Scientist: An exposed leucine, set among lysines and an arginine, marks this site on the BetR domain protein from Bacillota.

The target sequence, possibly one domain of the protein, is: MDSQALKVELLTKRKKAGDISDALGISKSAFYRKLKGETAFTQVEIVKIREILGITNERMIEIFFNEEVS

The starting minibinder, 92 residues long, is: NPPSPETQRRIRKLIKQIRKLLDEARAELEKVKRLGDKEGAKKARDIVEVMAFNYNLYLSMGSSEAEFKLLLKVSKELLEKVRRLAREAAAQ

Predicted structure:
Amino acid sequence: MDSQALKVELLTKRKKAGDISDALGISKSAFYRKLKGETAFTQVEIVKIREILGITNERMIEIFFNEEVS
Amino acid sequence: NPPSPETQRRIRKLIKQIRKLLDEARAELEKVKRLGDKEGAKKARDIVEVMAFNYNLYLSMGSSEAEFKLLLKVSKELLEKVRRLAREAAAQ
Repeated sequence: MDSQALKVELLTKRKKAGDISDALGISKSAFYRKLKGETAFTQVEIVKIREILGITNERMIEIFFNEEVS
Repeated sequence: NPPSPETQRRIRKLIKQIRKLLDEARAELEKVKRLGDKEGAKKARDIVEVMAFNYNLYLSMGSSEAEFKLLLKVSKELLEKVRRLAREAAAQ
């Protein structure tokens, strides 16, 4: 997962921690650990993040599955 | 390779500028609260939370000079939105 690219998407979409963590049903602390790459996002969580951020499937793959796409 | 000392100095300056904008936005939110505009305060609080979250995130994640420049740009835009909310609250 490209944590730096995800960080940039959160800023450009003007998101705060609660916008994501509440929708995922996880704590802000758990979200921070996942965002930093310390724990993984689940497939369901990735789909929800794509919807919340309004990014394309291609951009989602670039962020979350970059090694599998190349 | 770590950024050059010159780049690190520029990043520290950017961080100070962004922190100042966040502090100013917090002050504007307090103005809206004191004016009793509950809807404006809710909107302003949401914006301040976006600013604070991204400021702390960018500090914690080894952000580049370019990424801090983006944060500065967005922080300026968000502060202006909070200032507009404070002006609207004062006009009521």

How do they meet?

Colleague: Binder helices 2 and 3 surround that leucine, target Leu11, and reach the target's Lys7, Arg14, Lys15 and Lys16. All structures and outcomes here come from computation, not experiment.

Scientist: Should I prioritize p.Arg45Gln, p.Val50Ile and p.Leu59Val, together in helix 2?

Colleague: Yes, predicted binding rises. This variant becomes the parent, the best design so far, on which the next round builds. Like valine, Ile50 rests against target Arg14, Lys15 and Lys16, and its extra carbon may cover their nonpolar stems better. Positions 45 and 59 make no lasting target contact before or after, but no substitution can be credited alone.

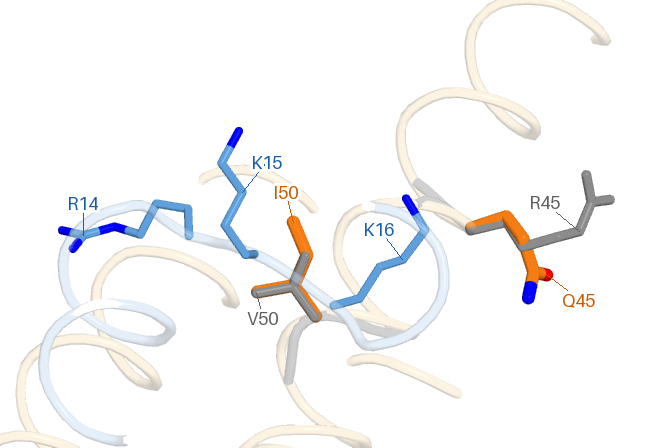
The p.Val50Ile and p.Arg45Gln substitutions with target Arg14, Lys15 and Lys16; old side chains are gray, new ones orange and target residues blue. Each close-up shows one of several predicted models, with close polar atoms joined by dashes; the discussion ignores those that don't recur across predictions.

Scientist: How does p.Leu71Ala, in helix 3, affect affinity?

Colleague: Predicted affinity drops sharply. Leucine presses against target Leu11, which alanine hardly reaches, so hydrophobic cover is probably lost. A new contact between binder Met61 and target Lys36 does not compensate.

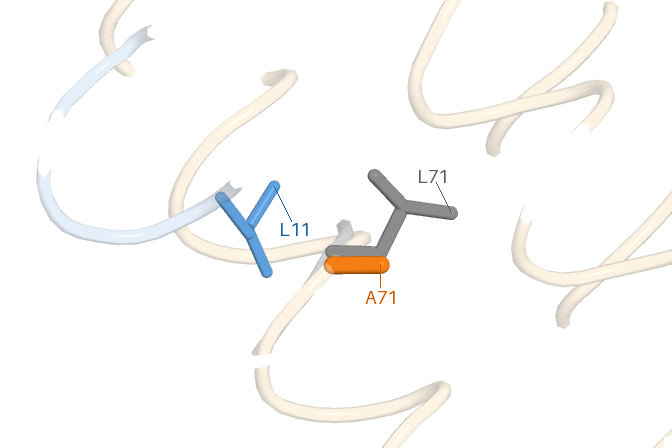
The p.Leu71Ala substitution with target Leu11.

Scientist: Is p.Leu70Phe, next door, likely to strengthen binding?

Colleague: No, it is predicted to weaken it greatly. Both side chains meet target Leu11, but binder Met61 loses its backbone hydrogen bond to target Gln4. The bulkier ring may shift how the binder sits.

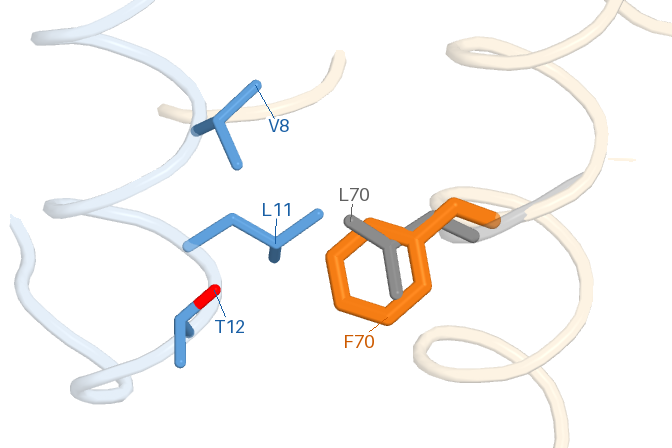
The p.Leu70Phe substitution with target Val8, Leu11 and Thr12.

Scientist: Suppose I claim that p.Tyr58Leu, in helix 2, beats the parent. Do you agree?

Colleague: I disagree; modelled binding is far worse. Tyrosine lies against target Lys7 and Leu11 and hydrogen-bonds to the Lys7 backbone. The variant cannot be placed reliably, perhaps because leucine cannot fill the space of a broad aromatic ring.

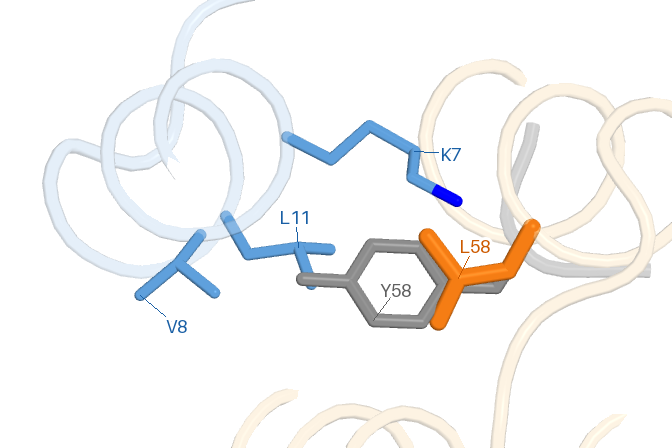
The p.Tyr58Leu substitution with target Lys7, Val8 and Leu11.

Scientist: Does p.Met61Gln, further along helix 2, deserve priority?

Colleague: No, expected binding falls steeply. Methionine touches target Ser3 and Lys7 and makes that backbone bond to Gln4. Glutamine keeps only the Lys7 contact, although binder Leu78 now reaches target Arg14. A polar amide seems a poor replacement for the flexible, nonpolar thioether.

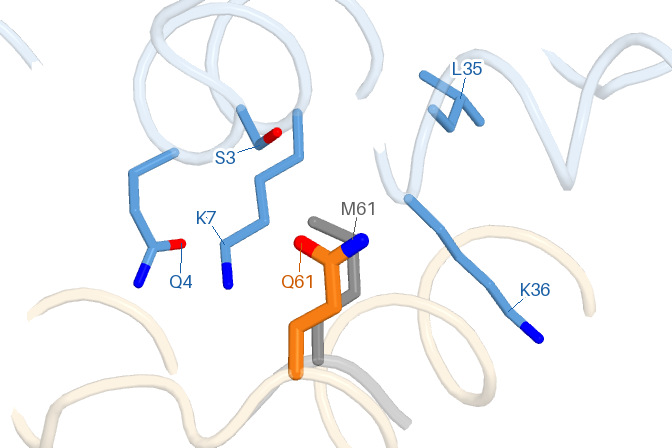
The p.Met61Gln substitution with target Ser3, Gln4, Lys7, Leu35 and Lys36.

Scientist: Evaluate p.Asp46Gln, p.Phe53Ala and p.Asn54Val together, all in helix 2.

Colleague: Computed affinity decreases greatly, with no dependable bound arrangement. In the parent, Asp46 forms a salt bridge with target Lys16, though near the like-charged Asp19. Binder Phe53 nestles among target Leu10, Lys15, Lys16, Ala17, Phe31 and Tyr32, while binder Asn54 touches target Leu11 and hydrogen-bonds to the Lys15 backbone. Removing the charge, ring or amide could each contribute.

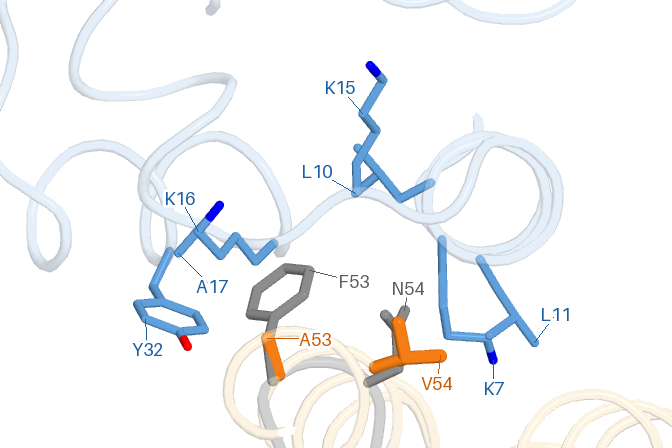
The p.Phe53Ala and p.Asn54Val substitutions, overlaid on the parent's pose, with target Lys7, Leu10, Leu11, Lys15, Lys16, Ala17 and Tyr32.

Scientist: Is p.Leu70Asn likely to tighten binding?

Colleague: No, the prediction is weaker binding. Asparagine only grazes target Leu11, and binder Tyr58 loses its hydrogen bond to the target Lys7 backbone. A polar group probably suits this greasy surface less than leucine does.

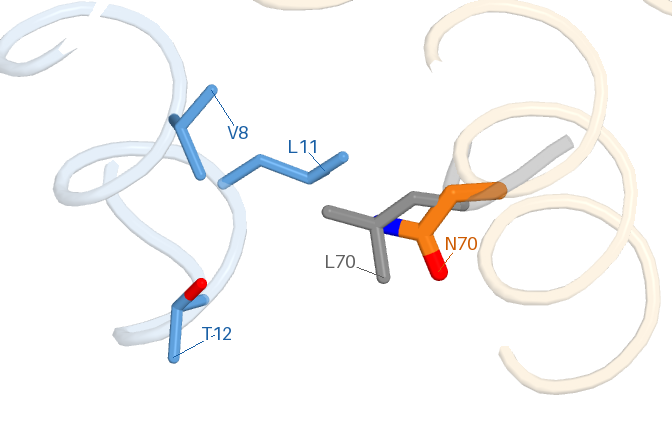
The p.Leu70Asn substitution with target Val8, Leu11 and Thr12.

Scientist: My claim is that p.Glu67Trp, in helix 3, makes a better binder. Agree or disagree?

Colleague: Disagree; it is predicted to bind much worse. Glutamate forms a salt bridge with target Lys7 and leans on Val8. Tryptophan removes the charge and adds bulk, either of which might explain why no convincing complex emerges.

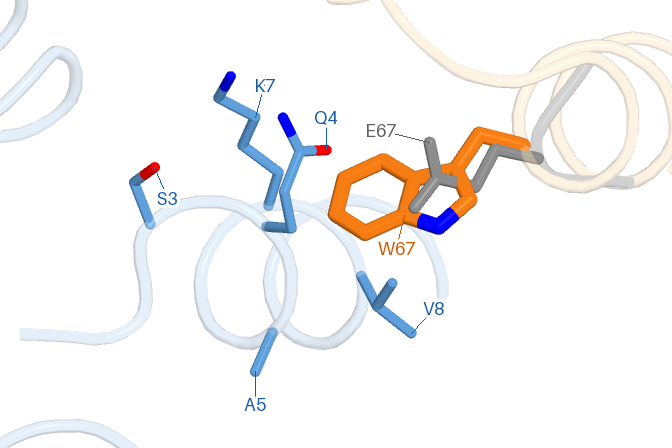
The p.Glu67Trp substitution with target Ser3, Gln4, Ala5, Lys7 and Val8.

Scientist: Should I prioritize combining p.Phe53His, p.Leu57Ile and p.Leu71Phe?

Colleague: No, predicted binding falls a long way, and the binder's placement becomes uncertain. The parent's Leu57, in helix 2, contacts target Lys7, Tyr32 and Leu35, and isoleucine branches closer to the backbone. Histidine brings polarity to the niche that held Phe53, and phenylalanine at 71 may crowd target Leu11. Their effects cannot be separated.

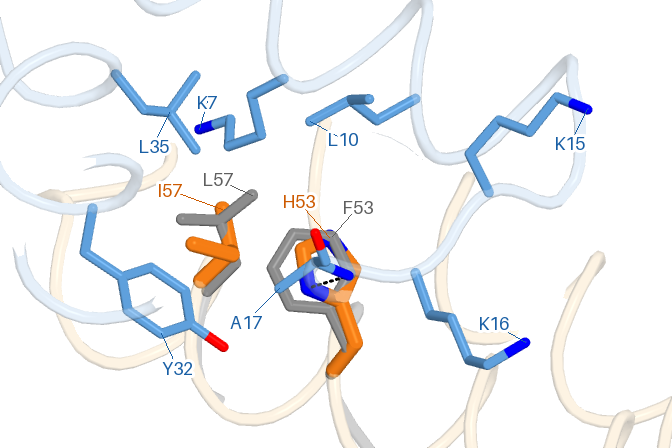
The p.Phe53His and p.Leu57Ile substitutions with target Lys7, Leu10, Lys15, Lys16, Ala17, Tyr32 and Leu35.

Scientist: What do p.Glu49Lys, p.Leu57Phe and p.Glu77Gln together do to affinity?

Colleague: Modelled affinity plunges, leaving no trustworthy structure. In the parent, Glu49 of helix 2 lies against target Lys16, and Glu77 of helix 3 forms a salt bridge with target Arg14. Reversing one charge and removing the other plausibly hurts on this positive surface, and a ring may not fit at 57.

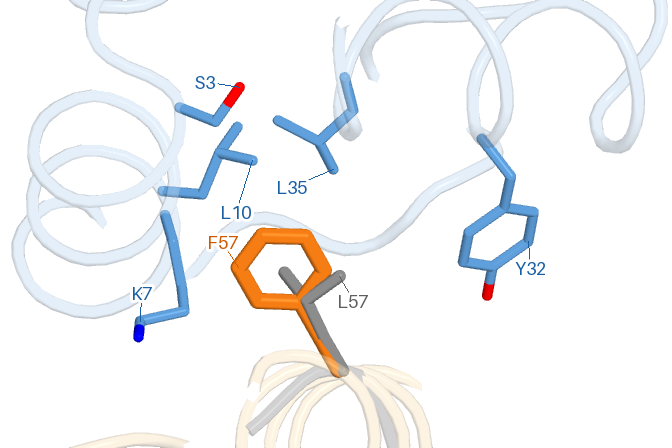
The p.Leu57Phe substitution, overlaid on the parent's pose, with target Ser3, Lys7, Leu10, Tyr32 and Leu35.

Scientist: Is p.Glu49Asp with p.Asn54Tyr and p.Met61Gln likely to strengthen binding?

Colleague: No, far weaker binding is expected, and the new contacts are unclear. Glutamine at 61 already does badly alone. Tyrosine may also forfeit asparagine's bond to the target Lys15 backbone, while aspartate has less reach toward target Lys16.

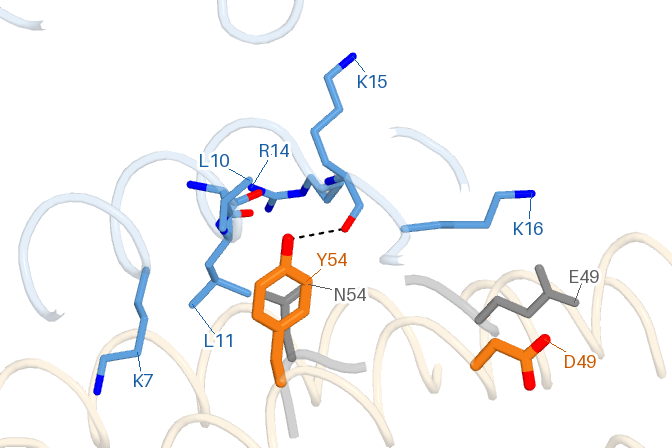
The p.Asn54Tyr and p.Glu49Asp substitutions with target Lys7, Leu10, Leu11, Arg14, Lys15 and Lys16.

Scientist: Would you agree that p.Glu49Trp, p.Tyr58Trp and p.Val74Ile together improve on the parent?

Colleague: No, predicted binding is about equal, so the parent stays. Trp49 still meets target Lys16. Trp58 lacks tyrosine's hydrogen bond but keeps target Lys7 and Leu11 and adds Val8. In helix 3, Ile74 keeps target Leu11 and adds Arg14. Meanwhile, binder Ile50 loses target Lys16 and binder Leu70 loses target Leu11, so gains and losses may cancel.

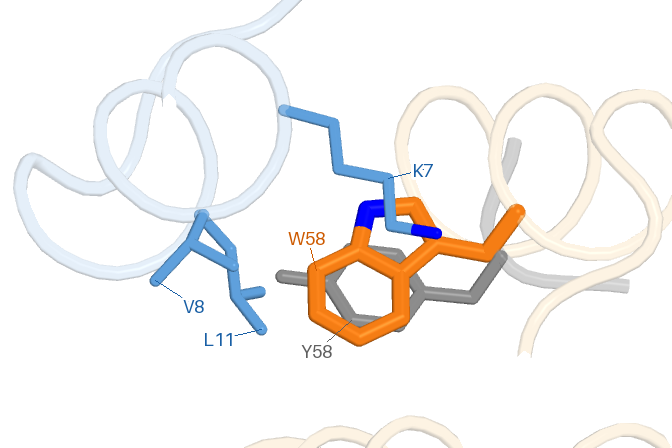
The p.Tyr58Trp substitution with target Lys7, Val8 and Leu11.

Scientist: Is a variant with p.Asp46Ala, p.Ser63Asp and p.Leu71Lys worth prioritizing?

Colleague: No, computed binding falls heavily, with no well-defined fit. The parent's Ser63, in a loop, hydrogen-bonds to target Lys7, and aspartate may not preserve that geometry. Alanine cannot keep the salt bridge to target Lys16, and lysine puts a charge where leucine covered target Leu11. Any of these could be responsible.

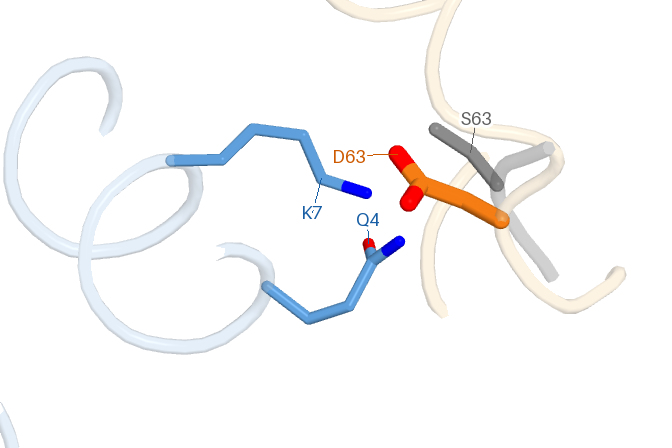
The p.Ser63Asp substitution, overlaid on the parent's pose, with target Gln4 and Lys7.

Scientist: Assess the combined effect of p.Phe53Tyr, p.Glu67Gln and p.Val74Asp.

Colleague: Predicted affinity is much lower, and the binding mode is unresolved. Tyrosine adds a hydroxyl to the ring beside target Phe31 and Tyr32, glutamine removes the charge paired with target Lys7, and aspartate replaces a nonpolar neighbor of target Leu11. Each is a plausible cost.

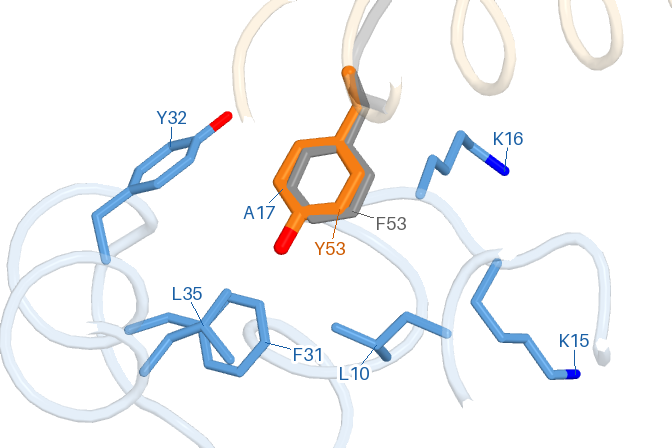
The p.Phe53Tyr substitution, overlaid on the parent's pose, with target Leu10, Lys15, Lys16, Ala17, Phe31, Tyr32 and Leu35.

Scientist: Is p.Leu70Ile likely to help binding?

Colleague: No, it is expected to weaken it severely. Isoleucine only brushes target Leu11, although binder Glu67 gains contact with target Gln4, and binder Leu78 with target Arg14. Since isoleucine matches leucine in size and is also hydrophobic, shape appears to matter.

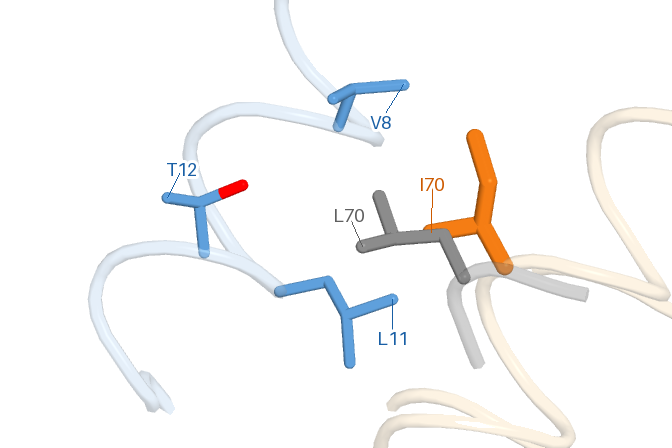
The p.Leu70Ile substitution with target Val8, Leu11 and Thr12.

Scientist: Suppose I claim that p.Tyr58Phe beats the parent. Do you agree?

Colleague: I agree; it is predicted to bind better and is carried forward. Phenylalanine gives up the hydrogen bond to the target Lys7 backbone, stays against Lys7 and Leu11, and adds Val8. Together with the leucine and tryptophan variants, this suggests that the ring is what counts. The hydroxyl's bond may not repay the cost of shedding water.

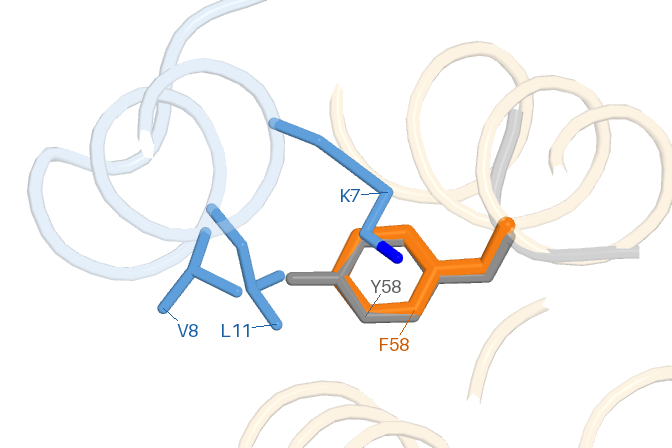
The p.Tyr58Phe substitution with target Lys7, Val8 and Leu11.

Scientist: Which design is best overall?

Colleague: The one carrying p.Arg45Gln, p.Val50Ile, p.Tyr58Phe and p.Leu59Val. It is predicted to bind far better than the starting design, with a confidently modelled interface.

Its sequence is: NPPSPETQRRIRKLIKQIRKLLDEARAELEKVKRLGDKEGAKKAQDIVEIMAFNYNLFVSMGSSEAEFKLLLKVSKELLEKVRRLAREAAAQ

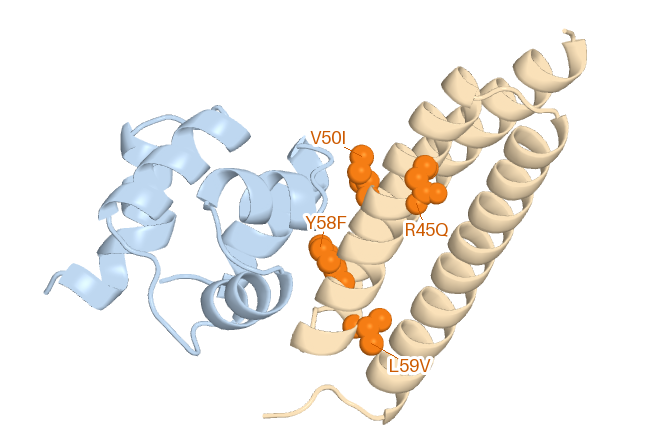
The whole final complex, with the target pale blue, the binder pale orange and side chains that differ from the start as orange spheres.

Scientist: So what does this target want from a binder?

Colleague: The predictions favor closely fitted hydrophobic cover around target Leu11: phenylalanine at binder position 58, leucines at 70 and 71, and valine or isoleucine at 74. They also favor Met61 by the target's N-terminus and Glu67 opposite target Lys7.

Less directly, because the evidence comes from combined substitutions, they favor binder Ile50, Phe53 and Leu57 for packing, Asn54 and Ser63 for hydrogen bonds, and acidic Asp46 and Glu77 facing target Lys16 and Arg14.

They argue against shrinking the nonpolar side chains around target Leu11 or making them polar, and against reshaping binder Leu70, even with another hydrophobic residue.